The target is a nuclear transport factor 2 family protein from Micrococcales.

Target sequence: MTDTHTPRGLAETYFLCWRRRDFTDLAPHLADEVAFDGPLASVRGREDCLEGLVGLARATTHLEVERRLVDENDVMTWFSLGVGGSEPTPVVNWCHVEDGRIRAIRVAFDPRGILAAG

Starting binder, a minibinder of 64 residues: MTELEALEEALRRGEVTEREAKREFERIYEKYARENGEPIDPDVLEFFFWVLRQRFRRYAEENR

Predicted starting complex, target first:
């Protein structure tokens, strides 16, 4: 069971919502000023971040968490992500938690395969 | 991807509306998917067009 009172629980909720394509349970746990940064775009604010998360979840065809590591308020999730017909690629998601909410999200992956797909 | 680069430049220069850009992006995506034997996925199209808009929005803010 996920426990949204811990950094691990918040990251787990993030990925469960992604898998379910329903971010209702995550939305109140994003900081108002949450910042997302990745190779393709940077997004600011809860509303815009949720819009991006919903869109990505709809396009996701493969989502498999392989490892998660926690250090205090930082959670690193190593996972495999497939979008549309593309081959899955390894991705690392870094969630930083402040005051019981996700304040920052940073993702790292090689974007060349995704950019080629369109 | 010359066609995509041209579209991004047209957006940057204000030569197309968002609607026109989406129509052109749809054409580019559909061509690419067909050439690579991949199915057309509307959710993929919508997500990556959304990404394109985020990149353009940030550029416009930096050059305001």
């Amino acid at each position: 069971m996920t426990d949204t009172h811990t950094p691990r629980g918040l990251a787990e909720t993030y990925f469960l919502c992604w898998r379910r394509r329903d971010f209702t349970d995550l939305a109140p746990h994003l900081a108002d000023e949450v910042a997302f940064d990745g190779p393709l775009a940077s997004v600011r604010g809860r509303e815009d971040c949720l819009e991006g998360l919903v869109g990505l979840a709809r396009a996701t065809t493969h989502l498999e968490v392989e490892r998660r590591l926690v250090d205090e308020n930082d959670v690193m999730t190593w996972f495999s992500l497939g979008v549309g017909g593309s081959e899955p690629t390894p991705v690392v998601n870094w969630c930083h938690v402040e005051d019981g909410r996700i304040r920052a999200i940073r993702v790292a992956f090689d974007p060349r395969g995704i950019l080629a797909a369109g | 991807m010359t066609e995509l680069e041209a579209l991004e430049e047209a957006l940057r220069r204000g030569e197309v509306t968002e609607r026109e850009a989406k129509r052109e992006f749809e054409r580019i995506y559909e061509k690419y998917a067909r050439e690579n034997g991949e199915p057309i996925d509307p959710d993929v199209l919508e997500f990556f067009f959304w990404v394109l808009r985020q990149r353009f929005r940030r550029y416009a803010e930096e050059n305001r």

Every structure here is a computed model, and whether a swap helps, hurts or makes no difference was also judged by computation, not at the bench.

Grafting leucine 4 to tyrosine, glutamate 35 to arginine and aspartate 43 to asparagine onto the starting design is predicted to improve its grip on the target. This variant becomes the working design. Leu4, on the binder's first helix, has no steady partner, while Tyr4 lies against the target's Ile114. On helix 2, Glu35 is equally idle, and Arg35 packs against the target's Ala117. On helix 3, Asp43 already rests on the target's Arg58 and Ala59; Asn43 keeps both neighbors and adds a hydrogen bond to the backbone of Arg58. The modelled pose also shifts, so that the binder's Phe25, Ile28 and Tyr32 all reach the target's Leu115, while Phe48 gives up Val83. The broader contact probably helps, but the three swaps arrive together and none can claim the gain.

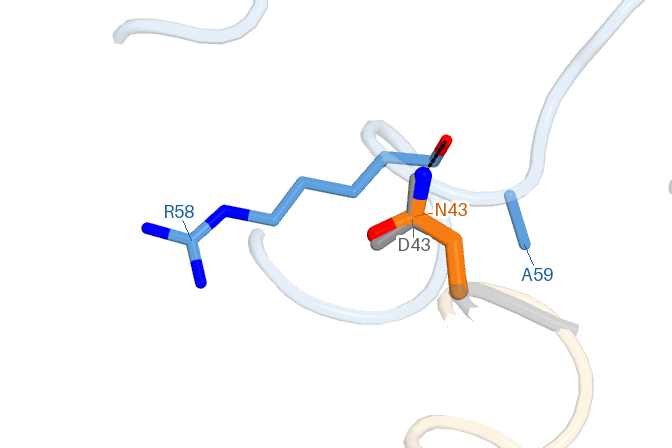
Asparagine 43 (orange) replaces aspartate 43 (gray) near the target's Arg58 and Ala59 (blue). Throughout, dashed lines are the polar contacts of just the one model drawn; a bond that most other predictions lack is treated as absent in the text.

If glutamate 38 to leucine and glutamine 54 to valine are tested together, the variant should come out ahead of the working design, by computed ranking, and it takes over that role. Residue 38 sits in the loop between helices 2 and 3. Glu38 only grazes the target's Gly85, whereas Leu38 packs against it. Residue 54, on helix 3, has light contact with the target's Ala41, Ser42 and Val43 both before and after. Each swap trades a polar side chain for a greasy one, which plausibly suits a surface offering glycine, alanine and valine. The clearer change in contact is at 38, but the pair is not separated.

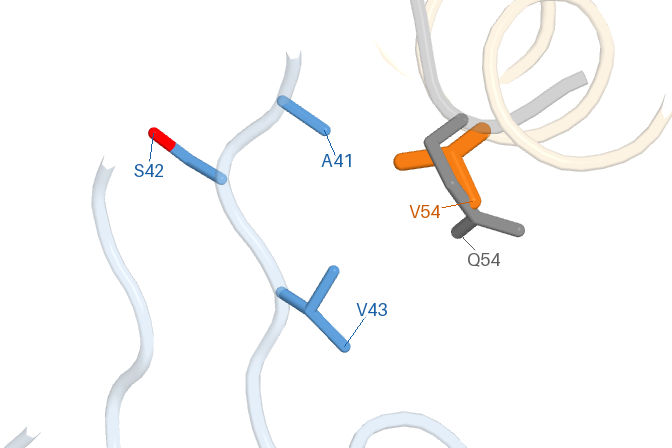
Valine 54 replaces glutamine 54 near the target's Ala41, Ser42 and Val43.

Against the working design, the variant with leucine 38 to valine and valine 51 to glycine loses heavily on predicted affinity, so the working design stays. In the loop, the shorter Val38 no longer packs on the target's Gly85 and merely skims Gly84, Gly85 and Ser86. On helix 3, Val51 packs on the target's Leu40, and Gly51 has nothing to offer there. The binder's neighboring Arg55 also loses its hydrogen bond to the backbone of the target's Pro39. A likely reason is lost hydrophobic bulk at both positions, though their shares are unknown.

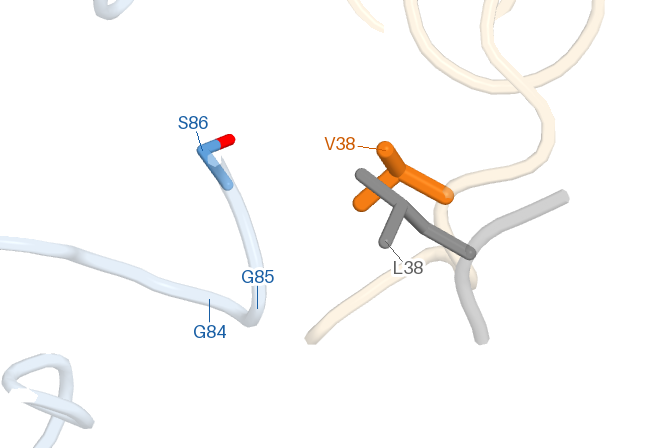
Valine 38 replaces leucine 38 near the target's Gly84, Gly85 and Ser86.

Grafting glutamate 5 to lysine and valine 44 to alanine onto the working design is predicted to loosen its grip on the target, and the variant is dropped. On helix 1, Glu5 lightly touches the target's Arg112; Lys5 does not, as might be expected when two positive charges meet. On helix 3, Val44 packs on the target's Val83, while the smaller Ala44 makes only faint contact with Ala59, Val83 and Gly84. Phe48 picks up Val83 in its place. Elsewhere the binder pays: Phe25 and Tyr32 both let go of the target's Leu115, and Leu38 lets go of Gly85. Which swap sets off these losses is not resolved.

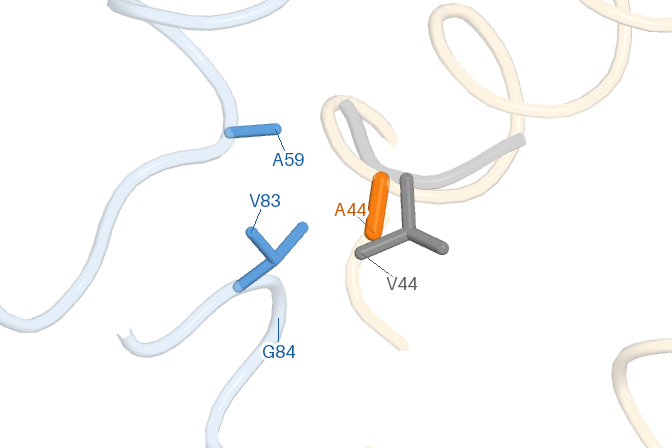
Alanine 44 replaces valine 44 near the target's Ala59, Val83 and Gly84.

If aspartate 41 to glutamate, arginine 55 to glutamine and arginine 58 to lysine are tested together, the variant should come out far behind the working design, which is kept. Before the swaps, Asp41, in the loop before helix 3, packs on the target's Gly84. Arg55, on helix 3, packs on Leu40 and hydrogen-bonds to the backbones of the target's Pro39 and Leu40. Arg58, further along that helix, only brushes Ser42. Afterward the model gives no trustworthy placement of the binder, so there are no new contacts to read. Two of the swaps preserve charge; arginine to glutamine does not, and the shorter, neutral side chain may struggle to replace those hydrogen bonds. That remains a suspicion, since the three come as a set.

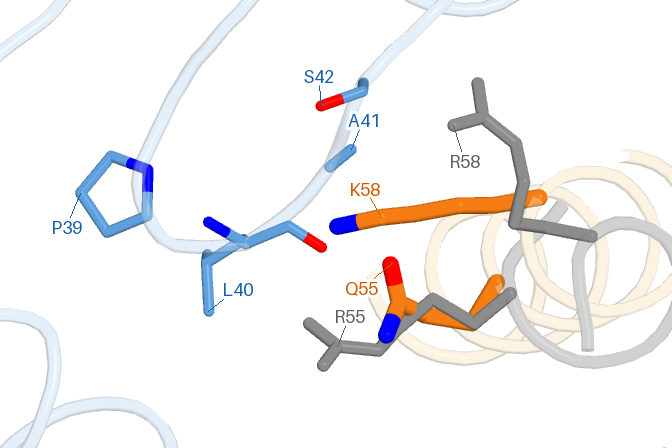
Glutamine 55 and lysine 58 replace two arginines near the target's Pro39, Leu40, Ala41 and Ser42.

Against the working design, the variant with valine 44 to leucine, tryptophan 50 to histidine and valine 51 to lysine loses by a wide margin on predicted affinity. The working design is unchanged. All three residues are on helix 3. In the working design, Val44 packs on the target's Val83, Trp50 covers Val43, Glu51 and Gly52, and Val51 packs on Leu40. With the swaps in place, the binder's position cannot be modelled reliably. Histidine is smaller and more polar than tryptophan, so it probably covers less of that patch, but the other two swaps could contribute just as well.

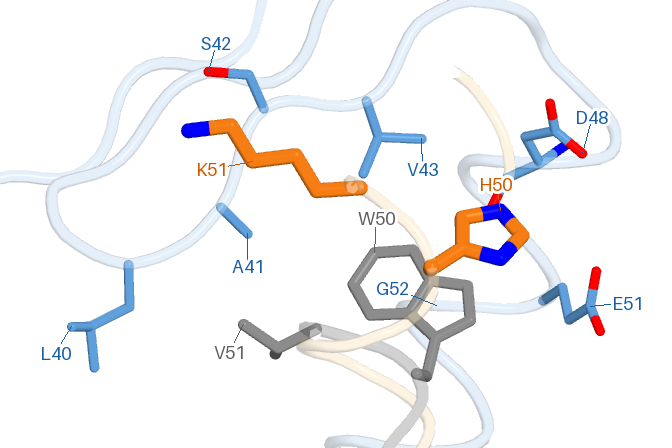
Histidine 50 and lysine 51 replace tryptophan and valine near target residues including Leu40, Val43, Glu51 and Gly52.

Grafting valine 51 to lysine and arginine 55 to glutamate onto the working design is predicted to loosen its grip on the target, so neither swap is kept. This time the new contacts can be read. Lys51 still packs on the target's Leu40 and even gains a hydrogen bond to its backbone. Glu55 only grazes Leu40, where Arg55 packs on it and hydrogen-bonds to the backbones of Pro39 and Leu40. The binder's Phe48 also loses both Leu40 and Ile114. Replacing a long positive side chain with a shorter negative one plausibly explains the lost hydrogen bonds, although the pair was never split.

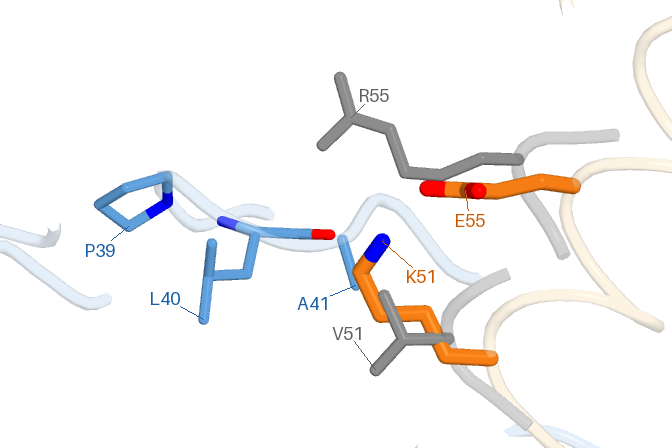
Glutamate 55 and lysine 51 replace arginine and valine near the target's Pro39, Leu40 and Ala41.

If phenylalanine 47 to isoleucine and valine 51 to alanine are tested together, the variant should come out far behind the working design, which stays. Phe47, on helix 3, packs on the target's Gly55 and Leu56. Ile47 keeps both and adds Gly52, so by contacts alone it looks sound. Ala51 is weaker than Val51, with only a light touch on Leu40 and Ala41 in place of real packing on Leu40. Both new side chains are smaller than the old, which may leave the interface less well filled. Still, the listed contacts do not account for so large a predicted drop.

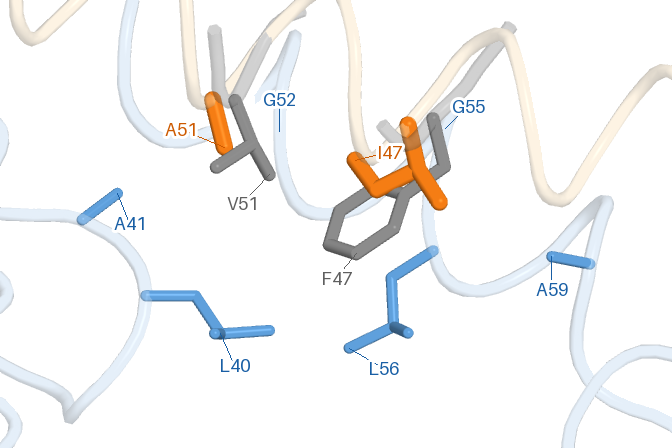
Isoleucine 47 and alanine 51 replace phenylalanine and valine near target residues including Leu40, Gly55 and Leu56.

Against the working design, the variant with glutamate 5 to aspartate and phenylalanine 25 to methionine loses on predicted affinity, and it is set aside. Asp5 keeps the negative charge of Glu5 but is shorter, and the faint contact with the target's Arg112 disappears. On helix 2, Phe25 packs on the target's Leu115; Met25 finds no steady partner. Phe48 also parts from Leu40. The flat aromatic ring may suit Leu115 better than a flexible chain does, but with two swaps made at once the cause is open.

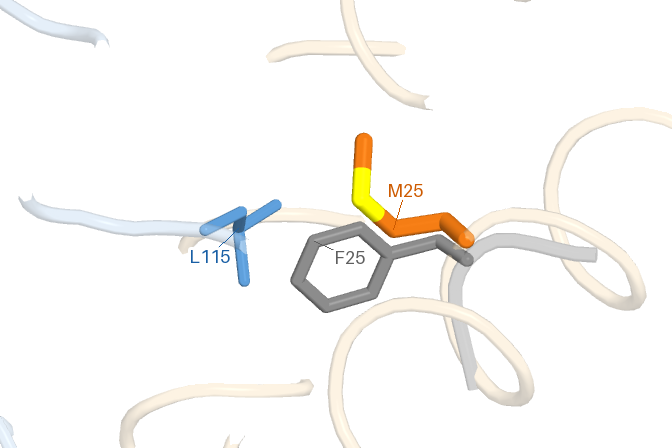
Methionine 25 replaces phenylalanine 25 near the target's Leu115.

Grafting leucine 38 to isoleucine, valine 51 to phenylalanine and arginine 53 to leucine onto the working design is predicted to loosen its grip on the target severely. The working design remains. Leu38 packs on the target's Gly85, Val51 packs on Leu40, and Arg53, also on helix 3, forms a salt bridge with the target's Glu51. No dependable pose follows the swaps. One loss is certain from chemistry: leucine carries no charge and cannot form that salt bridge. Whether this, the bulkier Phe51 or the reshaped residue 38 matters most cannot be told.

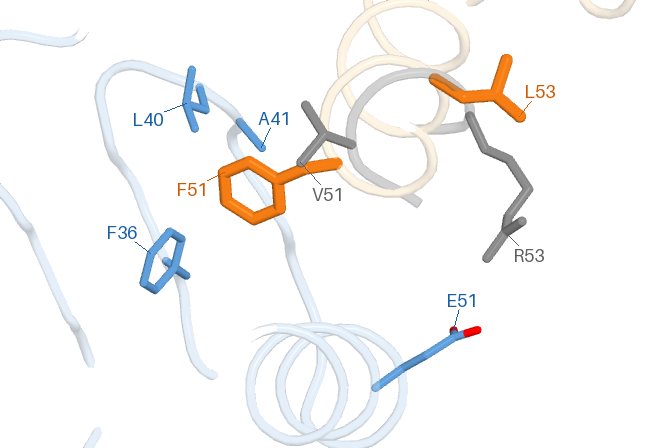
Phenylalanine 51 and leucine 53, laid onto the earlier design's pose, near the target's Phe36, Leu40, Ala41 and Glu51.

If tyrosine 4 to phenylalanine and leucine 38 to glutamine are tested together, the variant should come out behind the working design, by computed ranking, and is not adopted. Tyr4 now packs on the target's Leu40 and Leu115. Phe4, which lacks only the hydroxyl group, moves to Gly118 instead, where the binder's Thr2 joins it. Gln38 still packs on Gly85. Around them, Phe25 and Tyr32 lose Leu115, and Phe48 loses Leu40. The likely cost is this retreat from two target leucines, but which swap prompts it is unclear.

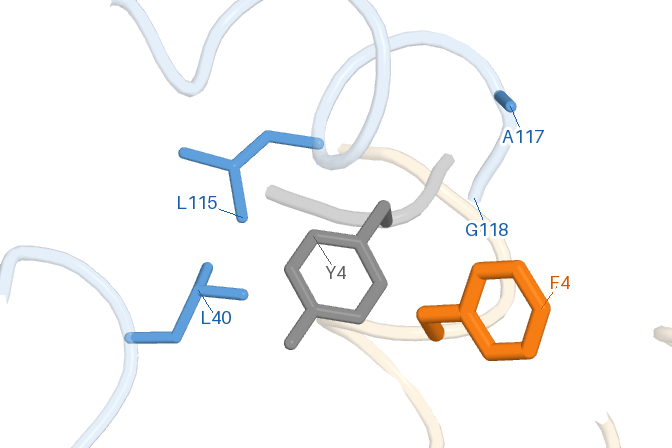
Phenylalanine 4 replaces tyrosine 4 near the target's Leu40, Leu115, Ala117 and Gly118.

Against the working design, the variant with tyrosine 32 to methionine, phenylalanine 47 to tryptophan and tryptophan 50 to leucine loses badly on predicted affinity. The working design holds its place. Tyr32, on helix 2, packs on the target's Leu115 and Ala117; Phe47 packs on Gly55 and Leu56; Trp50 covers Val43, Glu51 and Gly52. The swapped binder has no pose that can be relied on. All three swaps change side-chain size, so a disturbed fit is a reasonable guess, without saying where it begins.

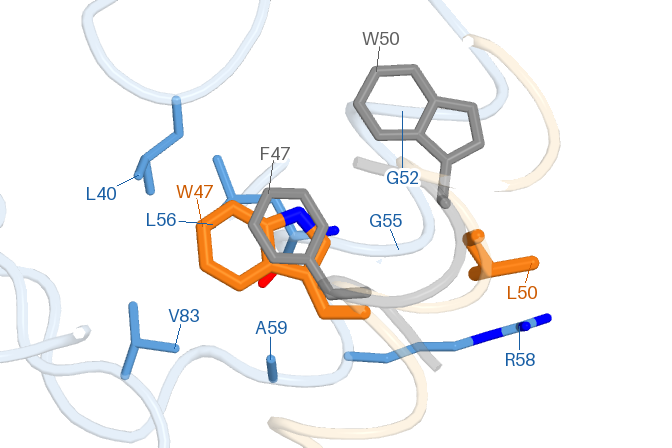
Tryptophan 47 and leucine 50 replace phenylalanine and tryptophan near target residues including Gly52, Gly55, Leu56 and Ala59.

Grafting arginine 35 to glutamine, tryptophan 50 to arginine and valine 54 to methionine onto the working design is predicted to loosen its grip on the target by a large amount, so the swaps are discarded. Arg35 hydrogen-bonds to the backbone of the target's Gly118, Trp50 covers Val43, Glu51 and Gly52, and Val54 lightly touches Ala41, Ser42 and Val43. Afterward the model cannot settle the binder. On paper, Arg50 could attract the target's Glu51, but a charged chain is a poor stand-in for a broad aromatic one against Val43 and Gly52. That may be part of the problem; the other swaps are not ruled out.

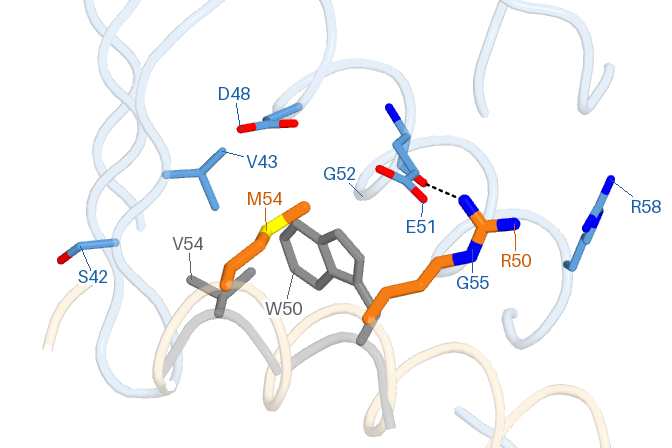
Arginine 50 and methionine 54 replace tryptophan and valine near target residues including Val43, Glu51 and Gly52.

If phenylalanine 25 to arginine and arginine 58 to isoleucine are tested together, the variant should come out far behind the working design, which stands. Phe25 packs on the target's Leu115, and Arg58 barely meets Ser42. With both swapped, the model finds no convincing placement. Putting a positive charge where a ring met a leucine is probably unfavorable, though the swap at 58 comes along with it and cannot be excluded.

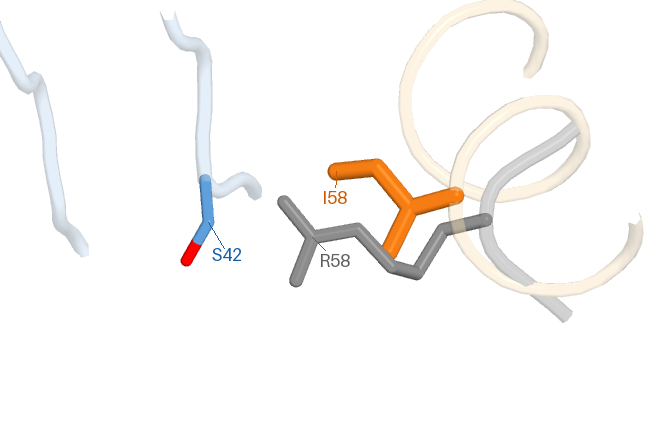
Isoleucine 58 replaces arginine 58 near the target's Ser42.

Against the working design, the variant with glutamate 18 to leucine and asparagine 63 to arginine wins on predicted affinity and becomes the new working design. Residue 18 is on helix 2 and residue 63 is near the end of helix 3. Neither has a steady contact with the target, before or after. The contacts therefore do not explain the gain. An effect on the binder's own fold is possible, but nothing here shows it.

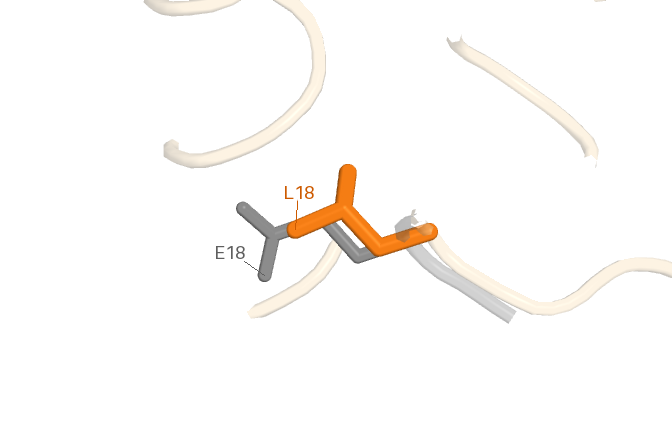
Leucine 18 replaces glutamate 18, with no target residue close enough to be drawn.

Grafting aspartate 41 to glutamate and phenylalanine 47 to valine onto the working design is predicted to loosen its grip on the target dramatically. The swaps go no further. Asp41 makes only light contact with the target's Ala59 and Gly84, while Phe47 packs on Gly55 and Leu56. The changed binder has no reliable modelled position. Valine is much smaller than phenylalanine and probably fills less of the space beside Leu56, but the extra length of Glu41 could matter too.

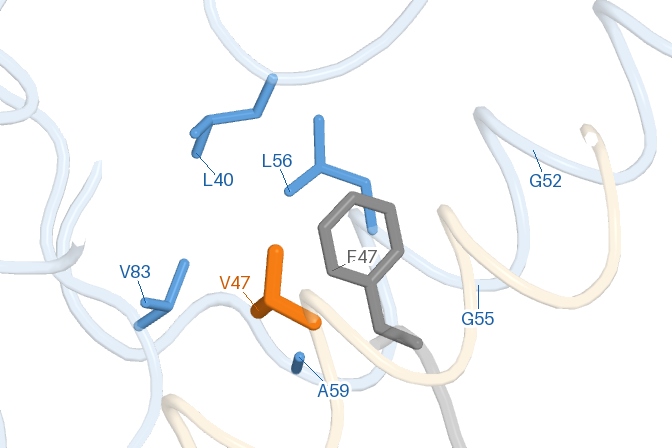
Valine 47 replaces phenylalanine 47 near target residues including Gly52, Gly55, Leu56 and Ala59.

If arginine 35 to glutamate and proline 39 to glutamate are tested together, the variant should come out about level with the working design, which is retained. By now Arg35 only skims the target's Ala117 and Gly118, and Glu35 touches nothing steadily. The binder's own Pro39, in the loop, has no steady target contact, nor does Glu39. With so little contact at stake, a flat result is unsurprising, although two small opposing effects could also cancel.

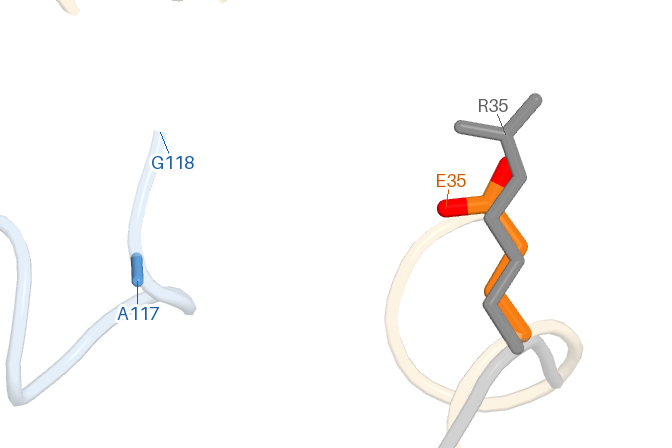
Glutamate 35 replaces arginine 35 near the target's Ala117 and Gly118.

Against the working design, the variant with asparagine 43 to valine and phenylalanine 47 to leucine loses very heavily on predicted affinity, and the working design is kept. Asn43 packs on the target's Arg58 and Ala59 and hydrogen-bonds to the backbone of Arg58; Phe47 packs on Gly55 and Leu56. The swaps leave no pose worth interpreting. Valine's side chain cannot form a hydrogen bond, and leucine lacks the aromatic ring, so either loss could contribute.

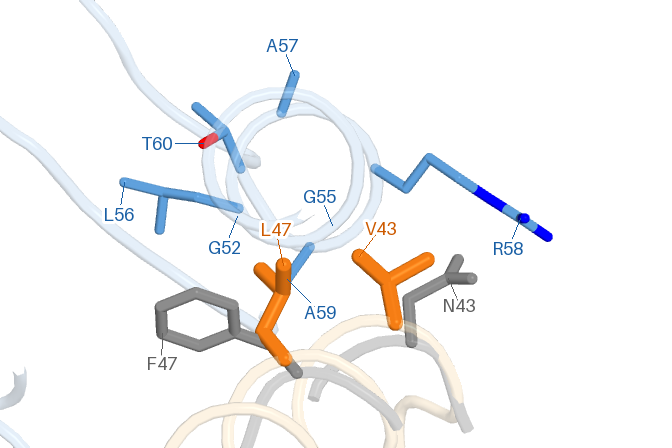
Valine 43 and leucine 47, laid onto the earlier design's pose, near target residues including Gly55, Leu56, Arg58 and Ala59.

The best design overall is the one that gained leucine 18 and arginine 63. It also carries Tyr4, Arg35, Leu38, Asn43 and Val54, and is predicted to be far better than the starting binder.

Final binder sequence: MTEYEALEEALRRGEVTLREAKREFERIYEKYARRNGLPIDPNVLEFFFWVLRVRFRRYAEERR

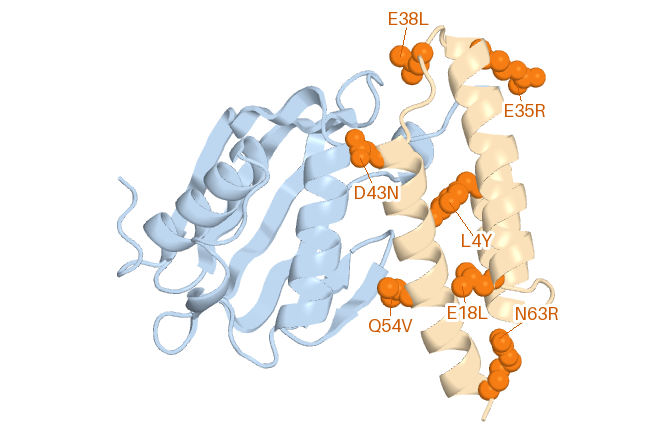
The whole final complex, with the target in pale blue, the binder in pale orange and the side chains that differ from the start as orange spheres.

What does this target want from a binder? The predictions favor a third helix with a large aromatic core. Phe47 sits against the target's Gly55 and Leu56, and Trp50 covers Ala41, Val43, Glu51 and Gly52. Every variant that replaces either one falls far behind, whether the newcomer is smaller, larger or charged, though always alongside another swap. Beside them, Val51 suits Leu40: glycine, alanine, lysine and phenylalanine all appear only in losing variants.

Around that core, the predictions favor specific polar contacts. Asn43 reaches the backbone of Arg58, Arg53 pairs with Glu51, and Arg55 holds the backbones of Pro39 and Leu40. Removing the charge of Arg53 or Arg55, or reversing that of Arg55, occurs only in losing variants, again never alone.

At the edge, Tyr4, Phe25 and Tyr32 gather on the target's Leu115, and a greasy leucine at 38 packs on Gly85. Swaps at these four positions accompany losses, so keeping the aromatics and Leu38 is the cautious choice. Position 35 appears more tolerant, since glutamate there, paired with a change at 39, leaves the prediction level. The gain with the swaps at 18 and 63 is a reminder that residues away from the interface can matter for reasons the contacts do not reveal.

What to avoid, on these predictions, is trimming or charging the aromatic core, and giving up the arginines that meet the target's Glu51 and its Pro39–Leu40 backbone.